Shaping a minibinder against NusB

The surface this binder covers on transcription antitermination factor NusB, from a Clostridiales bacterium, combines a helical patch rich in phenylalanine, a loop bearing positive charges and a tyrosine, and a polar stretch with accessible backbone groups. The binder, 66 residues long, lays two helices across it. Every structure and binding change described here is a computational prediction, not an observation.

The target sequence is: MRSAAREVVFKYIFSRNFNGEDPALYRSLCEEFKLKGDSKIFADKLLKTVISHNDEILKEIESLVVGYKLDRIYNADRCLLVMAIAELKYMDTPVAVVIDEAVVLAGTYSTDKSVDFVNGVLAKYAADLKCTK

The starting binder is: MLTRKQRIINRAERRAKALEKEYEIDIRRIEENEGDEELAEELEEQLDKVYQEFNEIQSSAILKEL

Each variant is made from the best design so far, the incumbent, and compared with it. Edits always refer to the binder.

What is the expected binding outcome of F54Y/Q58L/I62M/L63F? Probably greatly diminished binding. These positions line the binder's second helix. Phe54 rests on the target's Tyr74 and Thr111, Ile62 on its Phe14 and Tyr109, and Leu63 on its Phe14, Ser15 and Phe18. The binder's Gln58 hydrogen-bonds to the target's Ser110 and Ala76 backbone, which a leucine side chain cannot do. The variant has no reliable placement, so the blame cannot be divided.

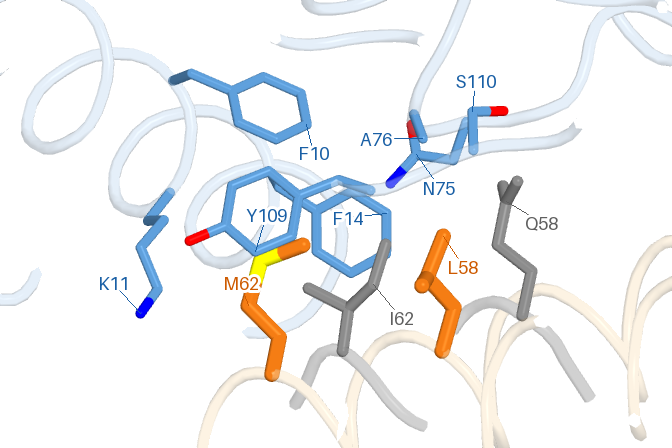
Q58L and I62M near the target's Phe14, Ala76, Tyr109 and Ser110, with old side chains gray, new ones orange and target residues blue. Only one of the repeated predictions is pictured each time, with dashes for its possible hydrogen bonds; only those that persist from model to model count as bonds in the text.

Say we engineer E13R/Q58L into the binder. Is a gain, a loss or no real change predicted? A loss. Glu13, on the binder's first helix, hydrogen-bonds to the target's Tyr74 and Thr111 and lies against its Lys113. Arginine reverses the charge beside that lysine, while Leu58 again removes a polar group. Either could matter, but the variant's position on the target is uncertain.

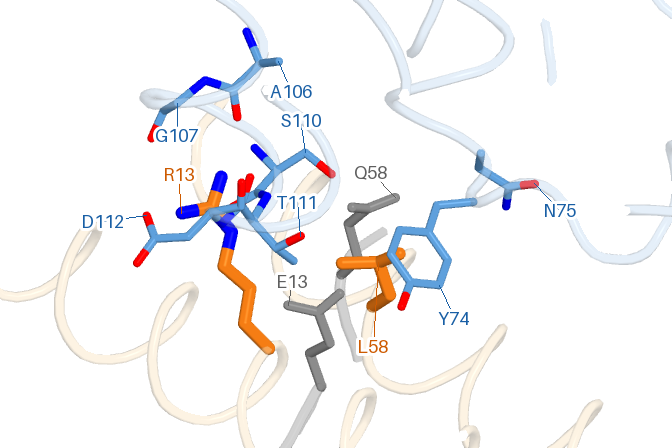
E13R and Q58L, laid onto the earlier design's pose, near the target's Tyr74, Asn75, Ser110 and Thr111.

Could you say whether N10H/D48W is predicted to favour binding? No, it is strongly unfavourable. The binder's Asn10 only grazes the target's Ser110, Thr111 and Asp112, but its Asp48 forms a salt bridge with the target's Arg72. Trading that charge for a bulky indole is a plausible cause, though histidine may contribute and no dependable complex emerges.

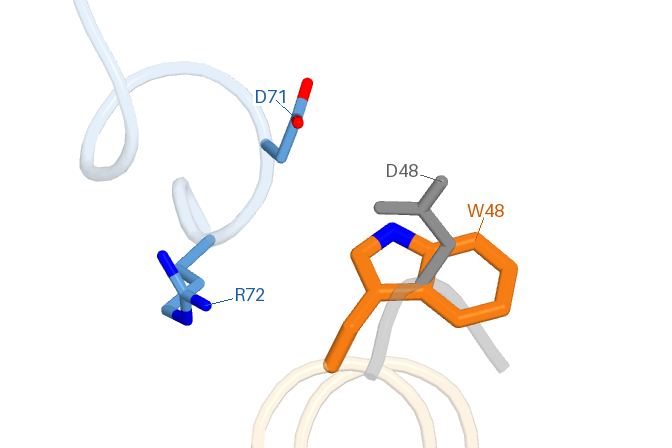
D48W beside the target's Asp71 and Arg72.

Is predicted binding lower or higher after S59G? Lower. The binder's Ser59 fits against the target's Phe14 and Phe18 and hydrogen-bonds to its Asn75. Glycine loses the bond and hardly reaches the rings, and a new contact between the binder's Leu66 and the target's Leu29 does not compensate. The small hydroxyl side chain seems useful, and glycine may also loosen the helix.

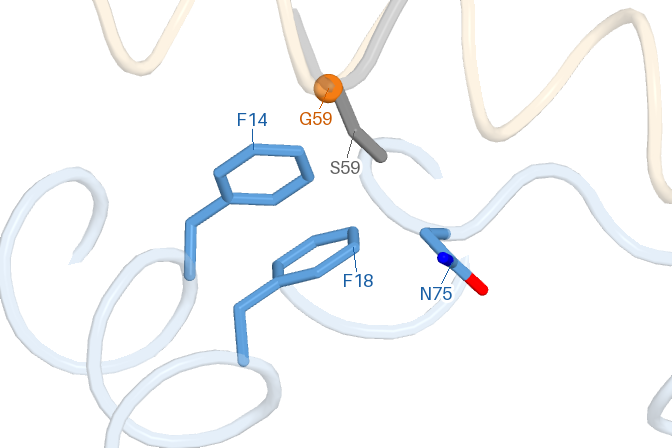
S59G beside the target's Phe14, Phe18 and Asn75.

What should we expect from E44Q/D48P/Y51A/S59T? Probably much weaker binding. The binder's Glu44 and Asp48 both pair with the target's Arg72, and its Tyr51 lies against that arginine and the target's Tyr74. The edits remove both charges and the ring, put proline inside a helix and add a branch at position 59. The model cannot settle on a pose, and several explanations are possible.

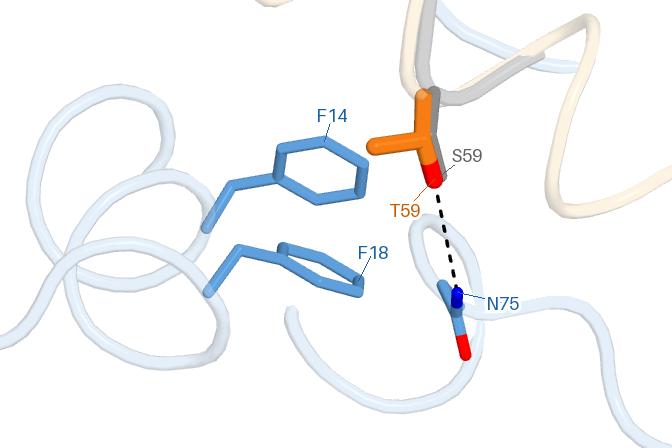
S59T beside the target's Phe14, Phe18 and Asn75.

Suppose we make Q58D/L66V. Does the model predict a gain, a loss or little change? A large loss. Aspartate is shorter than the binder's Gln58 and lacks its hydrogen-bond donor, so it may fail to bridge the target's Ala76 and Ser110. Valine shortens the terminal Leu66, which touches the target's Lys11. With no trustworthy pose, both explanations remain inferences.

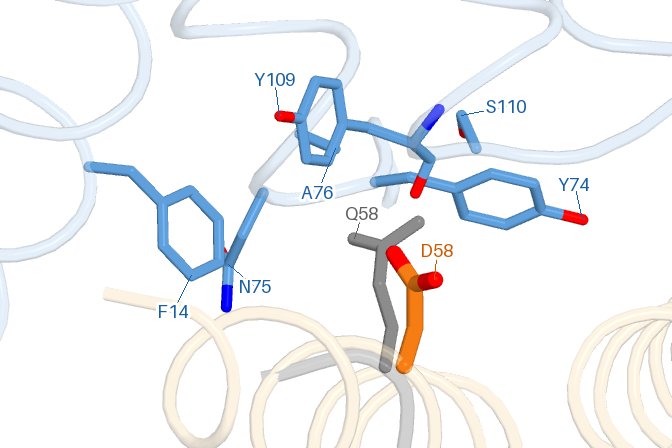
Q58D near the target's Asn75, Ala76, Tyr109 and Ser110.

Would E13Q/Q58N/I62L/L66E be a favourable change in the prediction? No, a very unfavourable one. Three edits look mild: the binder's Glu13 loses its charge, Gln58 shortens and Ile62 moves its branch. The fourth puts an acid by the target's Lys11. Yet the variant finds no convincing fit, a reminder that similar side chains need not be interchangeable.

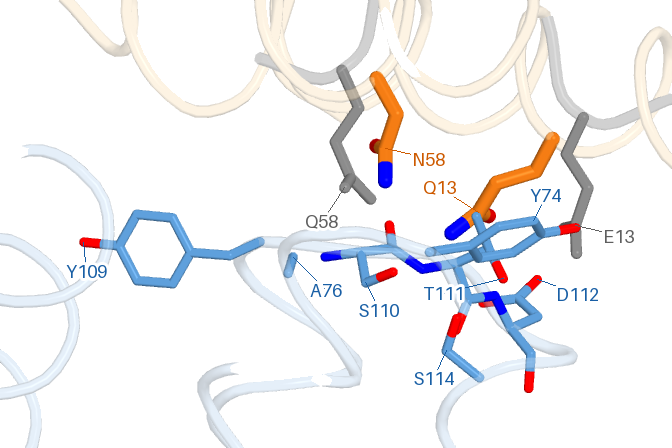
E13Q and Q58N, laid onto the earlier design's pose, near the target's Tyr74, Ala76, Ser110 and Thr111.

Does E13S leave computed binding lower or higher? Lower. Serine can form hydrogen bonds, but it is neutral and probably too short to reach the target's Tyr74 and Thr111 as glutamate does. Although the new pose is uncertain, this edit stands alone, so it shows that the binder's Glu13 matters to the prediction.

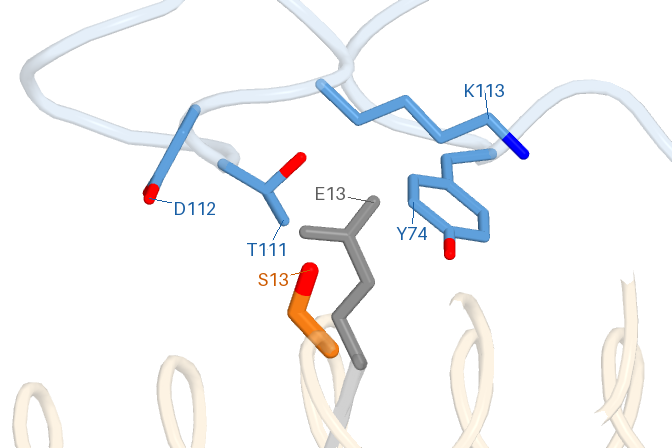
E13S near the target's Tyr74, Thr111, Asp112 and Lys113.

What is the likely outcome of E13D/L47W/S59A/L63M? A steep fall in predicted binding. Asp13 keeps the binder's charge with less reach, and Ala59 lacks the hydroxyl that bonds to the target's Asn75. Trp47 adds bulk where leucine meets the target's Arg72, and Met63 brings a more flexible chain to the phenylalanine patch. No placement is firm enough to reveal which matters most.

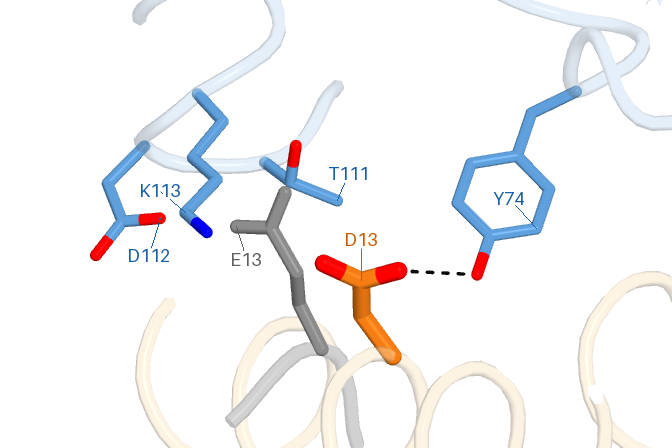
E13D near the target's Tyr74, Thr111, Asp112 and Lys113.

Say we introduce K5R. Gain, loss or no real change in modelled binding? A large gain, and this variant becomes the incumbent. Like lysine, the binder's Arg5 hydrogen-bonds to the backbone of the target's Thr108 and leans on its Tyr109. The binder's Ile9 even loses its packing against the target's Ser110, so the contacts do not explain the gain. Arginine's flat guanidinium group, with its several donors, may suit a backbone carbonyl beside an aromatic ring better.

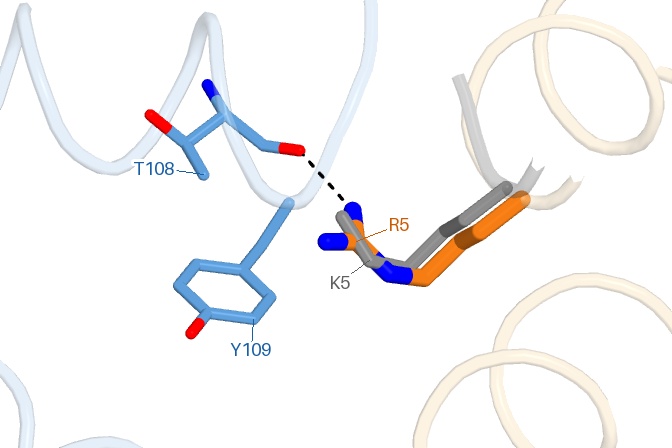
K5R beside the target's Thr108 and Tyr109.

Is R5Q/I62T expected to be favourable? No, it is strongly unfavourable. The binder's Gln5 loses the bond to the target's Thr108 and only brushes Tyr109, although the binder's Gln6 picks up a bond to the Thr108 backbone. The smaller, more polar Thr62 keeps the target's Phe14 but lets go of Tyr109. Both helices thus loosen their hold on one tyrosine, which may explain the decline.

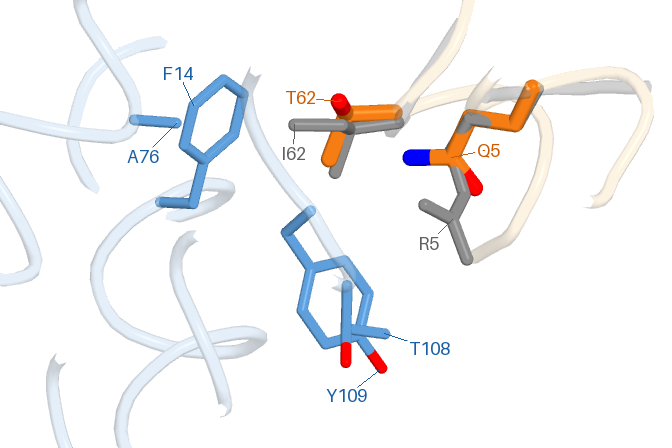
I62T and R5Q near the target's Phe14, Ala76, Thr108 and Tyr109.

Is binding predicted to be lower or higher after E13D/F54Y/S59G/L66A? Much lower. The binder's Asp13 still bonds to the target's Tyr74 but no longer to Thr111, and its Tyr54 also loses Thr111. Gly59 scarcely meets the target's Phe14, and Ala66 has no lasting partner. Elsewhere, the binder's Asp48 loses a salt bridge that the incumbent makes with the target's Lys69. New contacts, such as the binder's Asn55 against the target's Phe18, apparently cannot offset these losses.

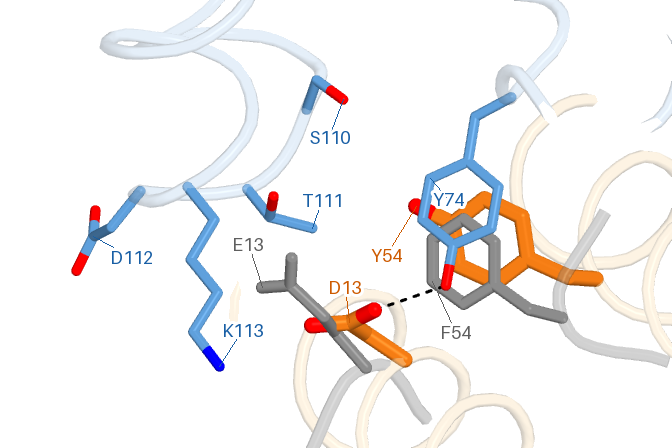
E13D and F54Y near the target's Tyr74, Thr111 and Lys113.

What binding outcome is expected of I9L/E13N/K17L/E44Y? Probably greatly diminished binding. The binder's Leu9 stays marginal, and Leu17 touches the target's Lys113 as lysine does. The clearer changes are at Asn13, which loses both hydrogen bonds, and Tyr44, which gives up the salt bridge and backbone bond to the target's Arg72. The binder's Leu47 slips off that arginine too. These losses seem to outweigh a new pairing of the binder's Glu20 with the target's Lys113.

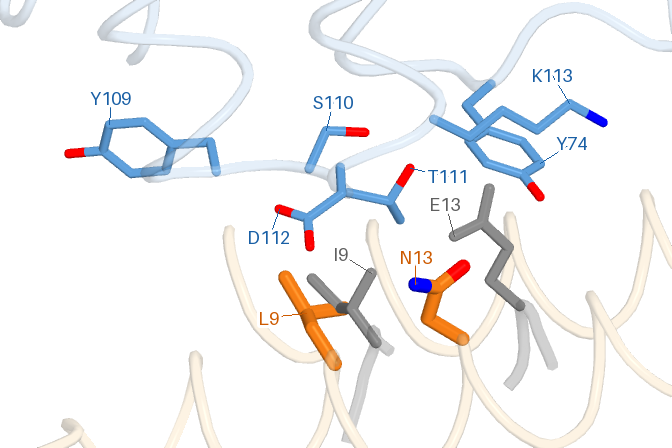
E13N and I9L near the target's Tyr74, Tyr109, Thr111 and Lys113.

Say we build in E13R/D48V. Is the prediction a gain, a loss or no real change? A large loss. The binder's Arg13 touches the target's Thr111 and Lys113 but makes neither of glutamate's hydrogen bonds. Val48 cannot form the salt bridges to the target's Lys69 and Arg72, and the backbone bond from the binder's Glu44 to Arg72 also goes. Removing acids that face basic residues is the likely problem.

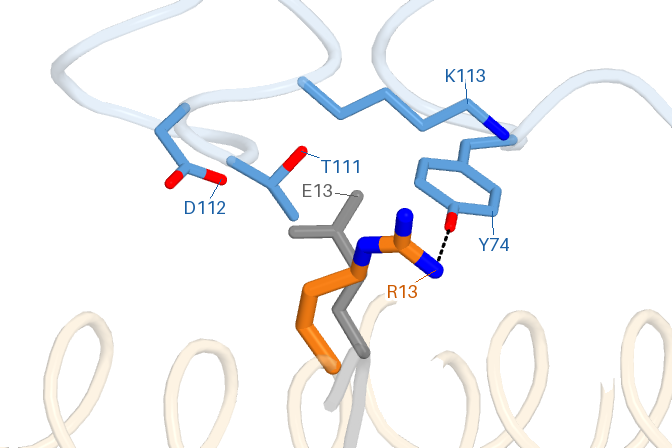
E13R near the target's Tyr74, Thr111, Asp112 and Lys113.

Could you say whether E13R/D48E/N55H/L63F should favour binding? No, the prediction is far poorer. The binder shifts on the target. Its Arg13 again lacks the hydrogen bonds, and Glu48, despite keeping the charge, finds no stable partner. His55 leaves the target's Tyr74 and Asn75 for Phe14 and Phe18, while Phe63 leaves those phenylalanines for the target's Lys11. The larger side chains may not fit the original arrangement, and the bonds gained elsewhere do not make up for it.

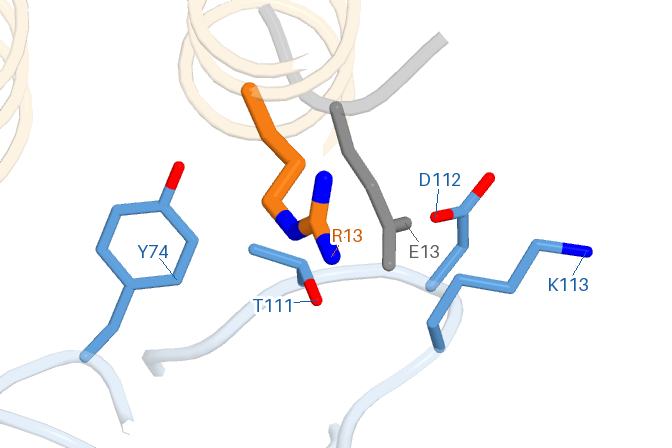
E13R beside the target's Tyr74, Thr111, Asp112 and Lys113.

Is modelled binding lower or higher with E13N/E44D/L47D/N55D? Much lower. Besides shortening the binder's Glu13 and Glu44, the edits put acids where Leu47 lies along the target's Arg72 and where Asn55 bonds to the backbone of its Asn75. Aspartate offers neither leucine's nonpolar surface nor asparagine's donor, and clustered acids may repel each other. The pose is unresolved, so no single edit can be blamed.

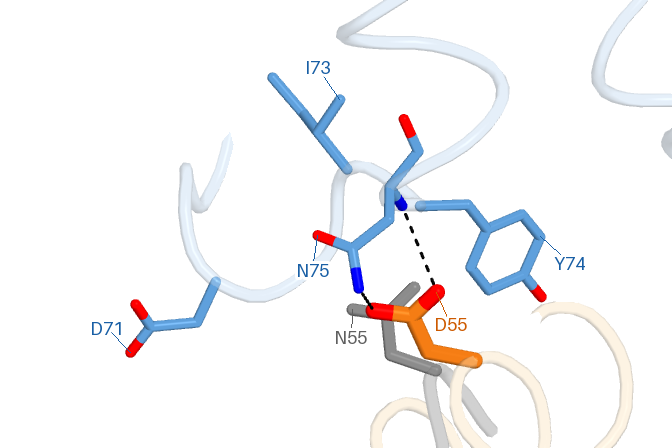
N55D near the target's Asp71, Ile73, Tyr74 and Asn75.

What do we expect of L47F/F54Y? Probably a sharp drop in binding. Phe47 puts a rigid ring against the target's Arg72, and Tyr54 adds a hydroxyl near its Tyr74 and Thr111. Both sites may be too snug for additions, though the model offers no secure pose to check. Every variant with Tyr54 fares badly, but always alongside other edits.

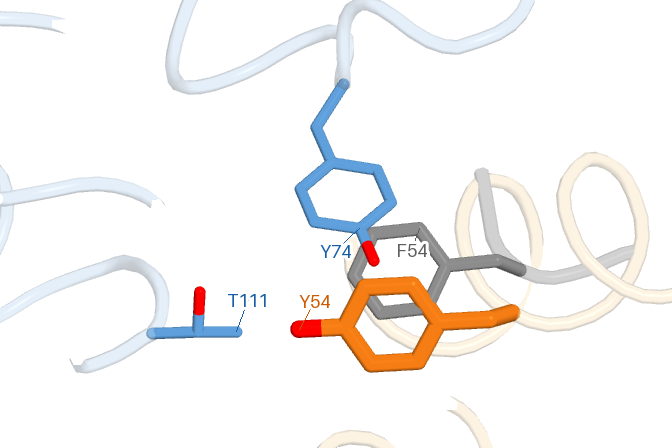
F54Y beside the target's Tyr74 and Thr111.

Suppose we engineer N10R/E24N. Gain, loss or no real change in predicted binding? A gain, and both edits join Arg5 in the new incumbent. Where asparagine only skims the surface, the binder's Arg10 forms a salt bridge with the target's Asp112 and a hydrogen bond to its Gly107 backbone. The binder's Gln6 also gains a bond to the target's Thr108 backbone. Position 24 makes no steady contact before or after, so arginine's reach and charge are the likelier cause, although the edits are not tested apart.

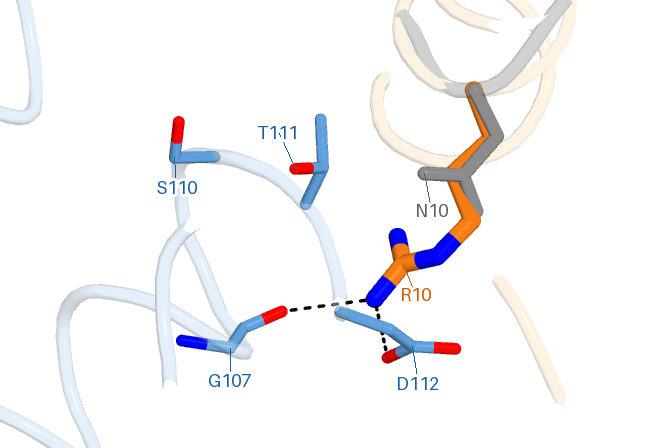
N10R near the target's Gly107, Ser110, Thr111 and Asp112.

Is A16V/N33G/E44D/V50A predicted to be a favourable change? Yes, and all four edits are carried forward. The binder's Asp44 keeps the salt bridge and backbone bond to the target's Arg72 and adds a salt bridge to Lys69. Val16 lightly touches the target's Tyr74 and Lys113, while Gly33, in a loop, and Ala50 stay clear of the target. That Lys113 gains a salt bridge from the binder's Glu20 and a hydrogen bond from its Tyr51. Better charge pairing may explain the result, but the credit belongs to the set, especially as E44D also appears in an earlier losing variant.

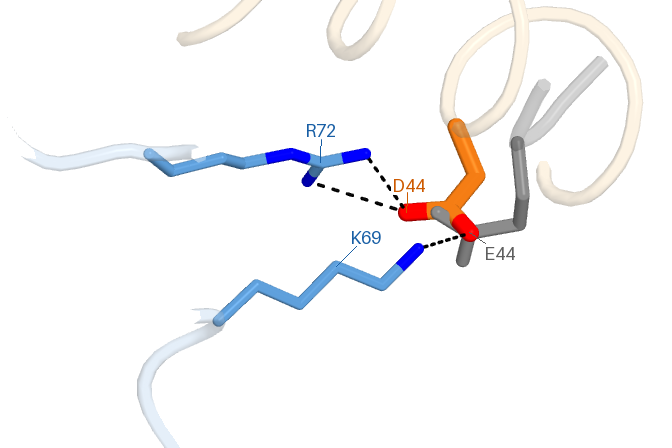
E44D beside the target's Lys69 and Arg72.

This variant is the best design overall. It carries K5R/N10R/A16V/E24N/N33G/E44D/V50A, has a confidently modelled interface and is predicted to bind far better than the start.

Its sequence is: MLTRRQRIIRRAERRVKALEKEYNIDIRRIEEGEGDEELAEELDEQLDKAYQEFNEIQSSAILKEL

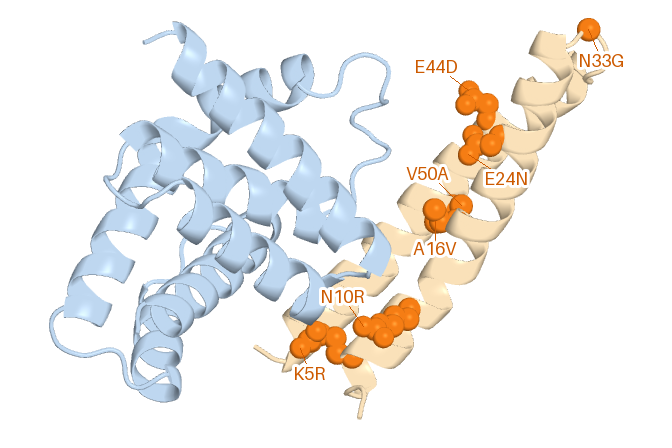
The final complex, with the target pale blue, the binder pale orange and side chains that differ from the start as orange spheres.

On the binder's first helix, the predictions favour long, charged side chains. Arginine at 5, against the target's Thr108 and Tyr109, is the best-supported improvement. Arginine at 10 suits the target's Asp112, glutamate at 13 bonds to its Tyr74 and Thr111, and glutamate at 20 pairs with its Lys113.

On the second helix, they favour aspartates at 44 and 48 facing the target's Lys69 and Arg72, with the binder's Leu47, Tyr51 and Phe54 covering the target's Arg72 and Tyr74. The binder's Asn55, Gln58 and Ser59 supply hydrogen bonds around the target's Asn75 and Ala76, while its Ile62 and Leu63 give nonpolar cover to the target's Phe14 patch, with Leu66 at the edge.

The predictions discourage replacing the binder's Glu13 or reducing its Ser59 to glycine, each of which hurts alone. With less certainty, since the edits come in groups, they also discourage removing the acids at 44 and 48, altering the amides at 55 and 58, and putting larger rings at 47, 54 or 63.